# Tuning a nanobody against a bacterial NAD(P)H-hydrate epimerase

The starting design was a 120-residue nanobody with no well-defined position on its target, a bacterial NAD(P)H-hydrate epimerase. None of these binders was made or tested: all structures and outcomes were computed.

Target sequence: MGYLLADWIKVPTITTDQMREVDRLMIEEFNVQLLQMMENAGRNLAELARRLLGGSVGGRLISIGIGKGNNGGGGQVAARHLSNWGATVMLLAESDSFSGTPEEQWKILQQLPIESRFGDSVSDTFEEHRPHLVIDAVIGYGLTGSPSGWSAHIIECINQLDCPTLALDLPSGLDGTTGETHEPCVKATSTLTLALPKIGLISKHAQKVTGTLYLADISVPPALYEKLGIPAKPIFVRDTIIKLEPIEAK

Starting nanobody: QVQLVESGGGMVQPGGSLRLSCAASGFTSNSFRSSWVRRAPGKGPEWVSDISGSGRYTWYADSVKGRFTISRDNAKNTLYLQMNSLKPEDTALYYCARADMKDGRLQDHWGQGTQVTVSS

Computed backbone of the complex, before any changes:
Amino acid sequence: MGYLLADWIKVPTITTDQMREVDRLMIEEFNVQLLQMMENAGRNLAELARRLLGGSVGGRLISIGIGKGNNGGGGQVAARHLSNWGATVMLLAESDSFSGTPEEQWKILQQLPIESRFGDSVSDTFEEHRPHLVIDAVIGYGLTGSPSGWSAHIIECINQLDCPTLALDLPSGLDGTTGETHEPCVKATSTLTLALPKIGLISKHAQKVTGTLYLADISVPPALYEKLGIPAKPIFVRDTIIKLEPIEAK
Amino acid sequence: QVQLVESGGGMVQPGGSLRLSCAASGFTSNSFRSSWVRRAPGKGPEWVSDISGSGRYTWYADSVKGRFTISRDNAKNTLYLQMNSLKPEDTALYYCARADMKDGRLQDHWGQGTQVTVSS
């Protein structure tokens, strides 16, 4: 089992299959719903963005790339919080068609002063408006193969923008289990992974694209990890966001 | 330590051209944005232009669009501002600025500036 360091403790890593099982147990056995977990993920994502910008988001332009799935839903939650805190938020999506929990987040955003751009407009949007921070909420631990279509398009645009970039869960294009960087893959300045860090993040390939690695609390009980045979120590003792360091970096 | 050094300023007649340079050292190779800002006599700072870290995207204030061109040479870690069709209103101390990540936060760094004077 691979580990990362948070201050004085070892934090275990998990595979993407294990993370799917964590999500299933949260909902089916611990009765913590997806909406609750997504809110925690998105709130911590917004908080980290605010910290990276110096503790305030007023007068800042933040662009958020949102995929169709739950990773994009987390990005939508972050957009709401950042907008409420005074940021100018620009959403970048393939289309305005969402389903499930991400659709519920989208409905909320339609009531807020948040601009959206769709489809092939990503490059034009960046030409018109330079963001102070980009959030990558395109693809999380559910990556299957290389990004394609619109997902590949926005990843390439983000990389060419060379703006401070914060990835939710994993840089889009990184395999959370193997650590393989697919083409294209976001080159993030920082990454906020969720619950427990995915084992792919400890690879040397992954370190080139993750930047500074953080872990966010989504309220997974230690008892859940014990059911999976994962060592369960309190991690989020002092903060809901912790910085992770590699072990045995010489 | 991080350092930015501007050069290339001087006196020029209206309609003339100058090319400003900004040499950077001590920064990480992943600079996130670079900017030119100017301060005219008796006025506050005025944003002039930004360029993305790769150089793919450039942005200009309306007052300089079509006359000024920002560029960078990442191999030399140097930022440029080509200024054409200069006007007396362009007279200012020109600074370069570069963002960096320090202590988990974005910080802007500034040079000492180079003077551009446009007069008959």

Residues are numbered sequentially along each chain, without an antibody numbering scheme. Each trial made substitutions in the best nanobody so far, called the template.

## Trial 1: Y57W

Y57, in the binder's CDR2 loop, had no reliable contacts when it was replaced with tryptophan. Predicted binding was weaker, and tyrosine stayed. Neither version settled on the target, so contacts could not explain the difference.

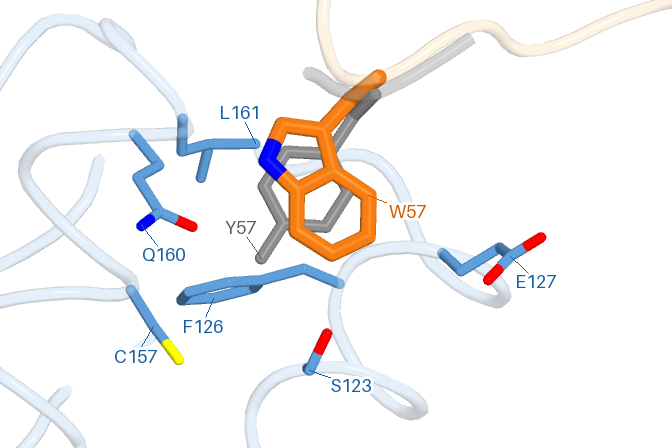
Y57W, with the old side chain in gray, the new one in orange, and target residues including F126, E127 and L161 in blue. Each close-up shows one of several predicted models, with close polar atoms joined by dashes; some don't hold up in repeat predictions, and the text doesn't count them.

## Trial 2: G53L

G53L added a side chain to a CDR2 glycine with no established partner. The modelled interaction got stronger, and this variant became the template. The nanobody now had a defined pose, with L53 resting against target D162 and hydrogen-bonding to it through the backbone. Leucine may have both added contact surface and restrained a flexible loop.

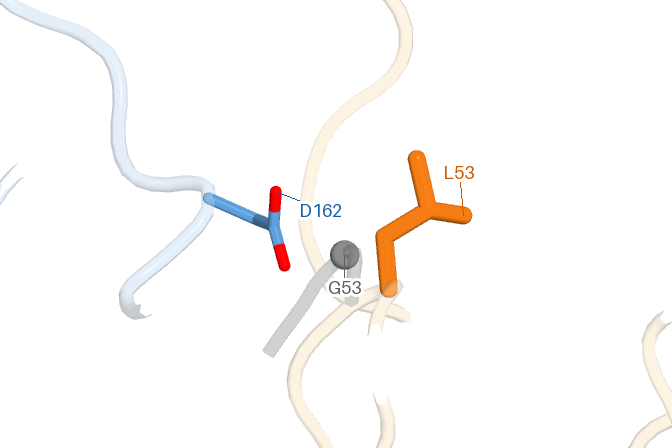
G53L beside target D162.

## Trial 3: D50Y

CDR2's D50, which formed a salt bridge with target R130, became tyrosine. Predicted binding was much weaker, so the substitution was dropped. The nanobody lost its defined pose, probably because this template relied on an acid to pair with the positive R130.

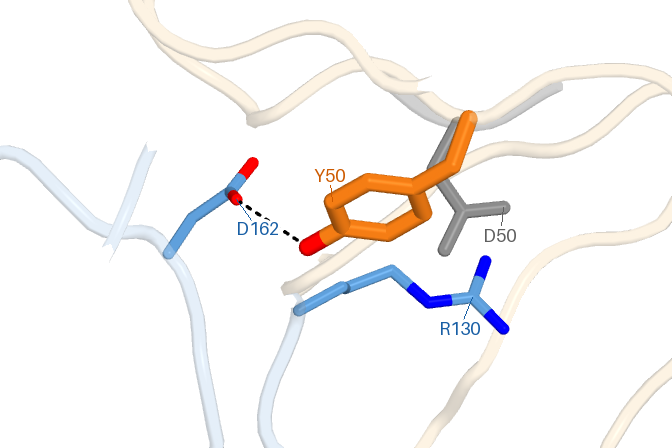
D50Y with target R130 and D162.

## Trial 4: R33Y

Tyrosine replaced CDR1's R33, which lay against the like-charged target R130 and hydrogen-bonded to the target backbone at P131 and D162. The modelled interaction got stronger, and Y33 was kept. It touched and hydrogen-bonded to R130, while binder W59 gained contact with target H129. Relief of charge repulsion was a plausible reason.

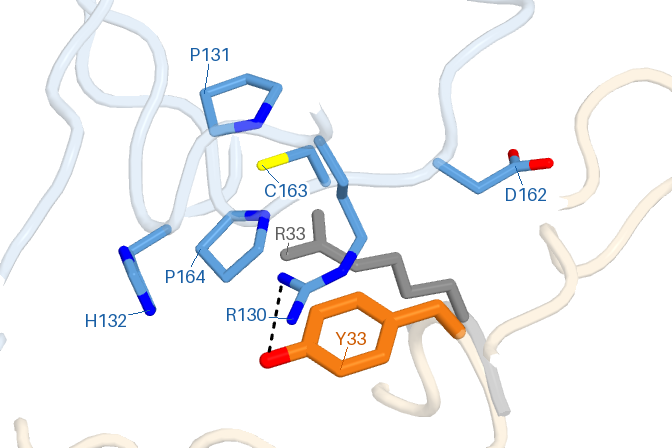
R33Y among target residues including R130, P131 and D162.

## Trial 5: S29F, Y33R and R105T

This trial combined S29F, Y33R and R105T. S29 had no consistent partner, Y33 held target R130, and CDR3's R105 grazed target R51 and L52. Predicted binding came out far weaker, and the template stood. No reliable pose remained. Renewed repulsion with R130 may have contributed, but the three effects could not be separated.

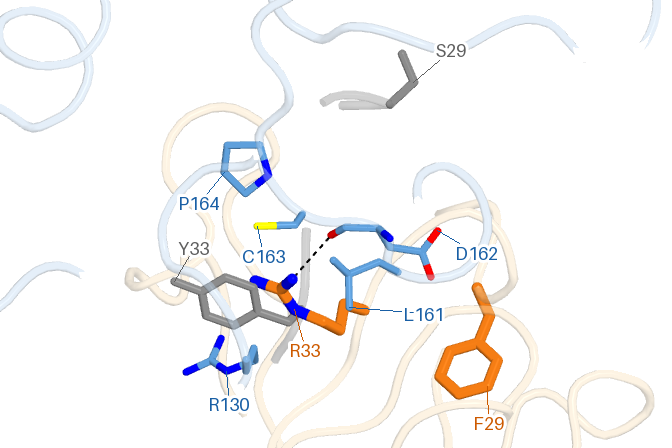
Y33R and S29F, with target R130 and L161 through P164.

## Trial 6: G104P, R105K and L106T

G104P, R105K and L106T rewrote a stretch of CDR3. G104 and R105 had only brushed the target, whereas L106 shared a backbone hydrogen bond with target L52 and leaned on P164. The modelled interaction got much weaker, and all three were discarded. The pose became uncertain, perhaps because proline constrained the loop or threonine offered too little hydrophobic surface.

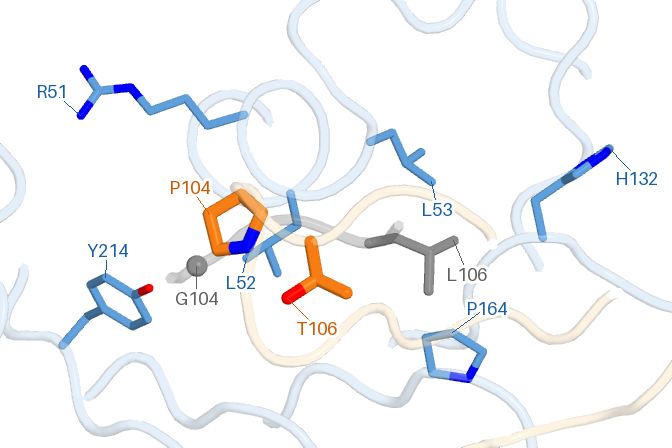
L106T and G104P, laid onto the earlier design's pose, with target residues including R51, L52 and P164.

## Trial 7: L106M

L106, the partner of target L52 and P164, was changed alone to methionine. Predicted binding was weaker, so leucine remained. Methionine still reached P164 but lost the backbone hydrogen bond to L52, suggesting that a branched hydrophobic side chain positioned this backbone better.

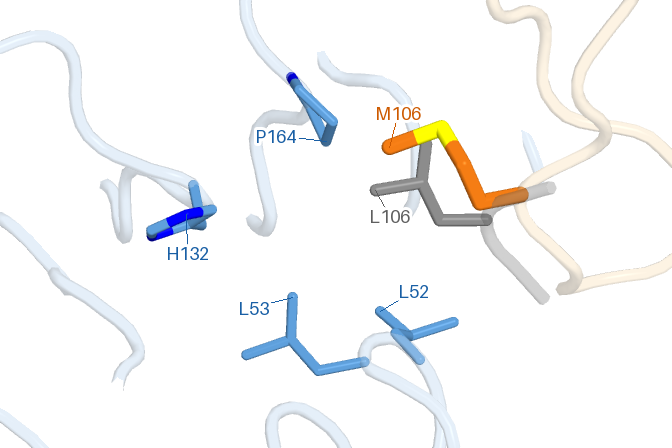
L106M with target L52, L53, H132 and P164.

## Trial 8: Y33K

Lysine replaced Y33, which lay against target R130 and hydrogen-bonded to it. The result was a far weaker modelled interaction, and the template kept tyrosine. The variant had no settled pose, consistent with a cost for placing an insufficiently balanced positive charge beside R130.

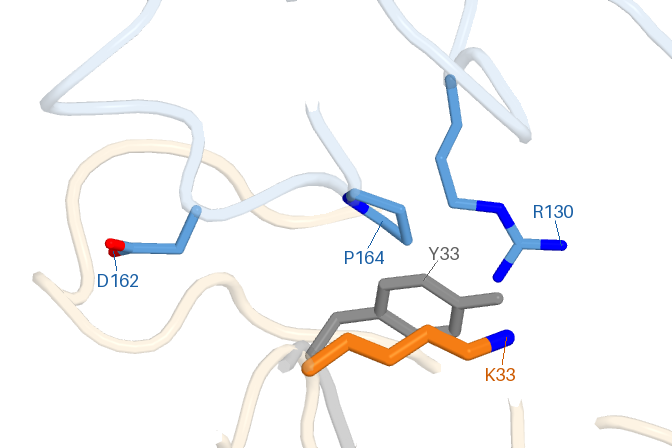
Y33K with target R130, D162 and P164.

## Trial 9: R105T

R105T was tried alone, shortening a side chain that skimmed target R51 and L52. Predicted binding was stronger, and T105 joined the template. It made only glancing contact with those residues and target G54, so the gain may have come from removing a positive charge near R51.

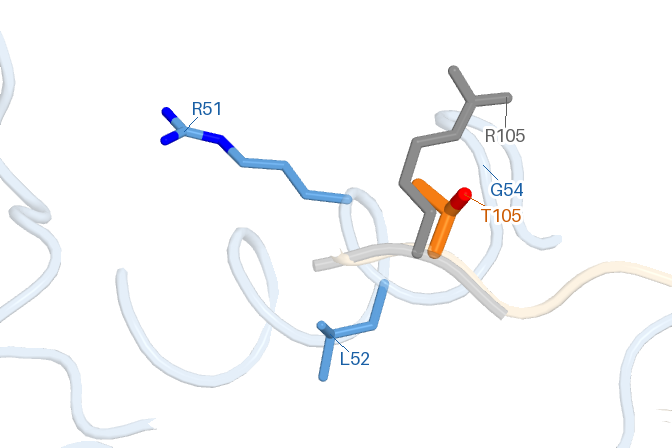
R105T near target R51, L52 and G54.

## Trial 10: A99E, D100E and L106I

A99E, D100E and L106I came together in CDR3. Neither A99 nor D100 had a steady contact, while L106 engaged target L52 and P164. The modelled interaction got stronger, and all three were carried forward.

E99 formed a salt bridge with target R130, E100 found no lasting partner, and I106 kept leucine's contacts while also nestling against L52. Among other shifts, binder Y33 lost its hydrogen bond to R130. The new charge pair and closer fit were both plausible contributors, though neither was isolated.

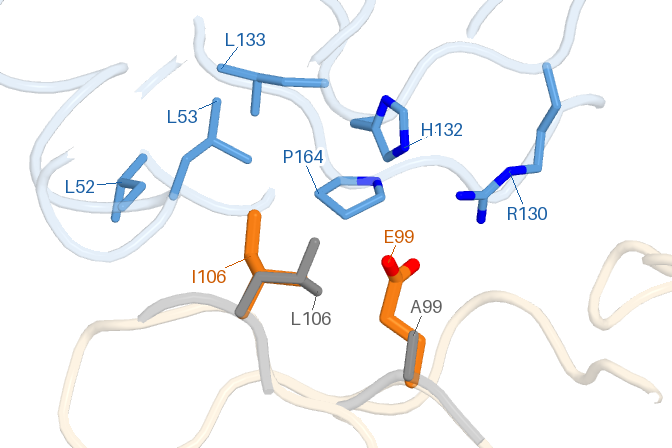
L106I and A99E, with target residues including L52, R130 and P164.

## Trial 11: Y33R

Y33, now touching target R130 and C163, was returned to arginine. Predicted binding was stronger, and R33 re-entered the template. It again sat close to R130, while binder D50 lost its salt bridge there and E99 gained contact with target P164.

These contacts did not clearly explain the gain. E99, absent when tyrosine outperformed arginine and lysine, may have offset enough positive charge to change this position's preference.

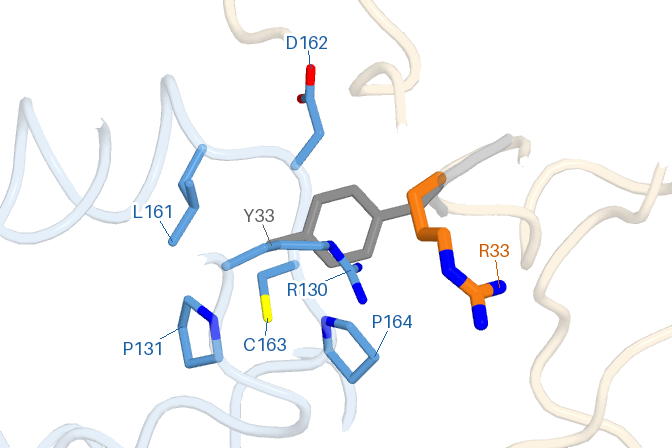
Y33R among target residues including R130, C163 and P164.

## Trial 12: S54T, Y57N and I106L

The substitutions were S54T, Y57N and I106L. S54 hydrogen-bonded to target D162, Y57 lay across target F126, E127, Q160 and L161, and I106 met target L52 and P164. The modelled interaction got weaker, and none was kept.

T54 retained a hydrogen bond to D162, but N57 reached only L161, and L106 lost side-chain contact with L52. The reduced packing may have outweighed a new salt bridge between binder R56 and D162.

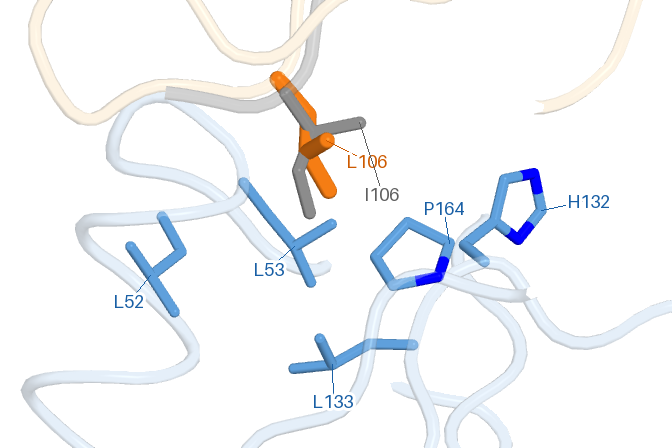
I106L with target residues including L52 and P164.

## Trial 13: G104Q

Glutamine replaced G104, which lightly brushed target R51 and L52. Predicted binding was essentially unchanged, so glycine stayed. Q104 hydrogen-bonded to target Y214 and touched K243, but the cost of ordering a flexible side chain may have cancelled the benefit.

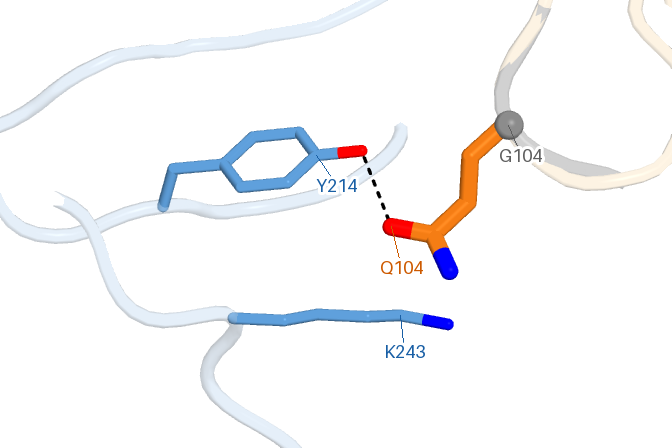
G104Q with target Y214 and K243.

## Trial 14: L53V, Y57I and T105L

L53V, Y57I and T105L altered the leucine against target D162, the tyrosine spanning two target helices, and the threonine grazing target R51, L52 and G54. The modelled interaction got far weaker, leaving the template as it was.

V53 and L105 kept similar contacts, but I57 touched only target L161, and binder R56 lost a hydrogen bond to target Q160. Losing the aromatic ring was a likely factor, although Y57I was never tried alone.

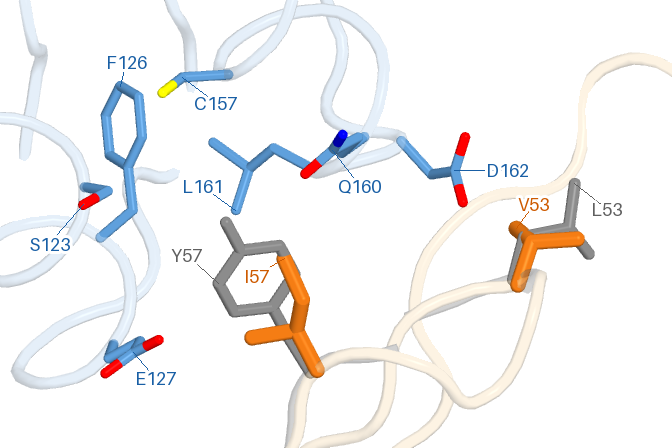
Y57I and L53V, with target residues including F126, Q160, L161 and D162.

## Trial 15: F32R

CDR1's F32, seated against target C163, P164 and T189, became arginine. Predicted binding was much weaker, and phenylalanine was retained. R32 traded those contacts for target D162, and binder S54 lost a hydrogen bond to that residue. A flexible, charged side chain was probably a poor match for the largely nonpolar patch the ring had covered.

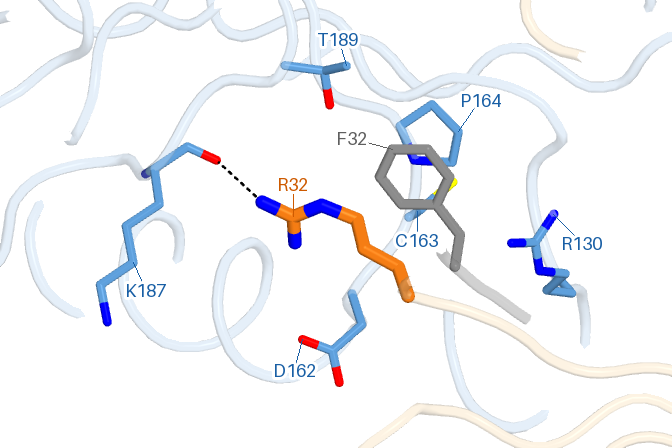
F32R with target residues including D162, C163, P164 and T189.

## The resulting design

The best design came from trial 11, with far stronger predicted binding than the start and a confidently modelled interface. It carried G53L, A99E, D100E, R105T and L106I, while position 33 had returned to its original arginine.

Final nanobody: QVQLVESGGGMVQPGGSLRLSCAASGFTSNSFRSSWVRRAPGKGPEWVSDISLSGRYTWYADSVKGRFTISRDNAKNTLYLQMNSLKPEDTALYYCAREEMKDGTIQDHWGQGTQVTVSS

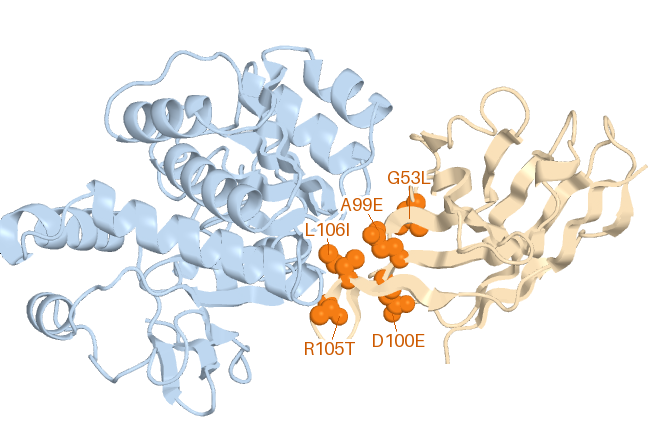
The whole final complex, with the target in pale blue, the binder in pale orange and side chains that differ from the start as orange spheres.

## What this target wants

The predictions favored hydrophobic cover around target L52, P164 and T189, supplied by the binder's aromatic F32, flexible M101 and branched I106, whose backbone also bonded to L52. In CDR2, the favored design laid the rings of Y57 and W59 around target F126 and L161. Binder L53 and the small, polar S54 met target D162, while R56 hydrogen-bonded to target Q160.

Target R130 appeared to want an acidic partner, first binder D50 and later E99, and arginine at binder position 33 was favored only in a template containing E99. At binder position 105, near target R51, neutral threonine was preferred to arginine.

On the binder, the predictions argued against arginine at 32, an unbalanced positive charge at 33 and methionine at 106. Less certainly, since those substitutions came in groups, they also disfavored smaller, nonaromatic side chains at 57.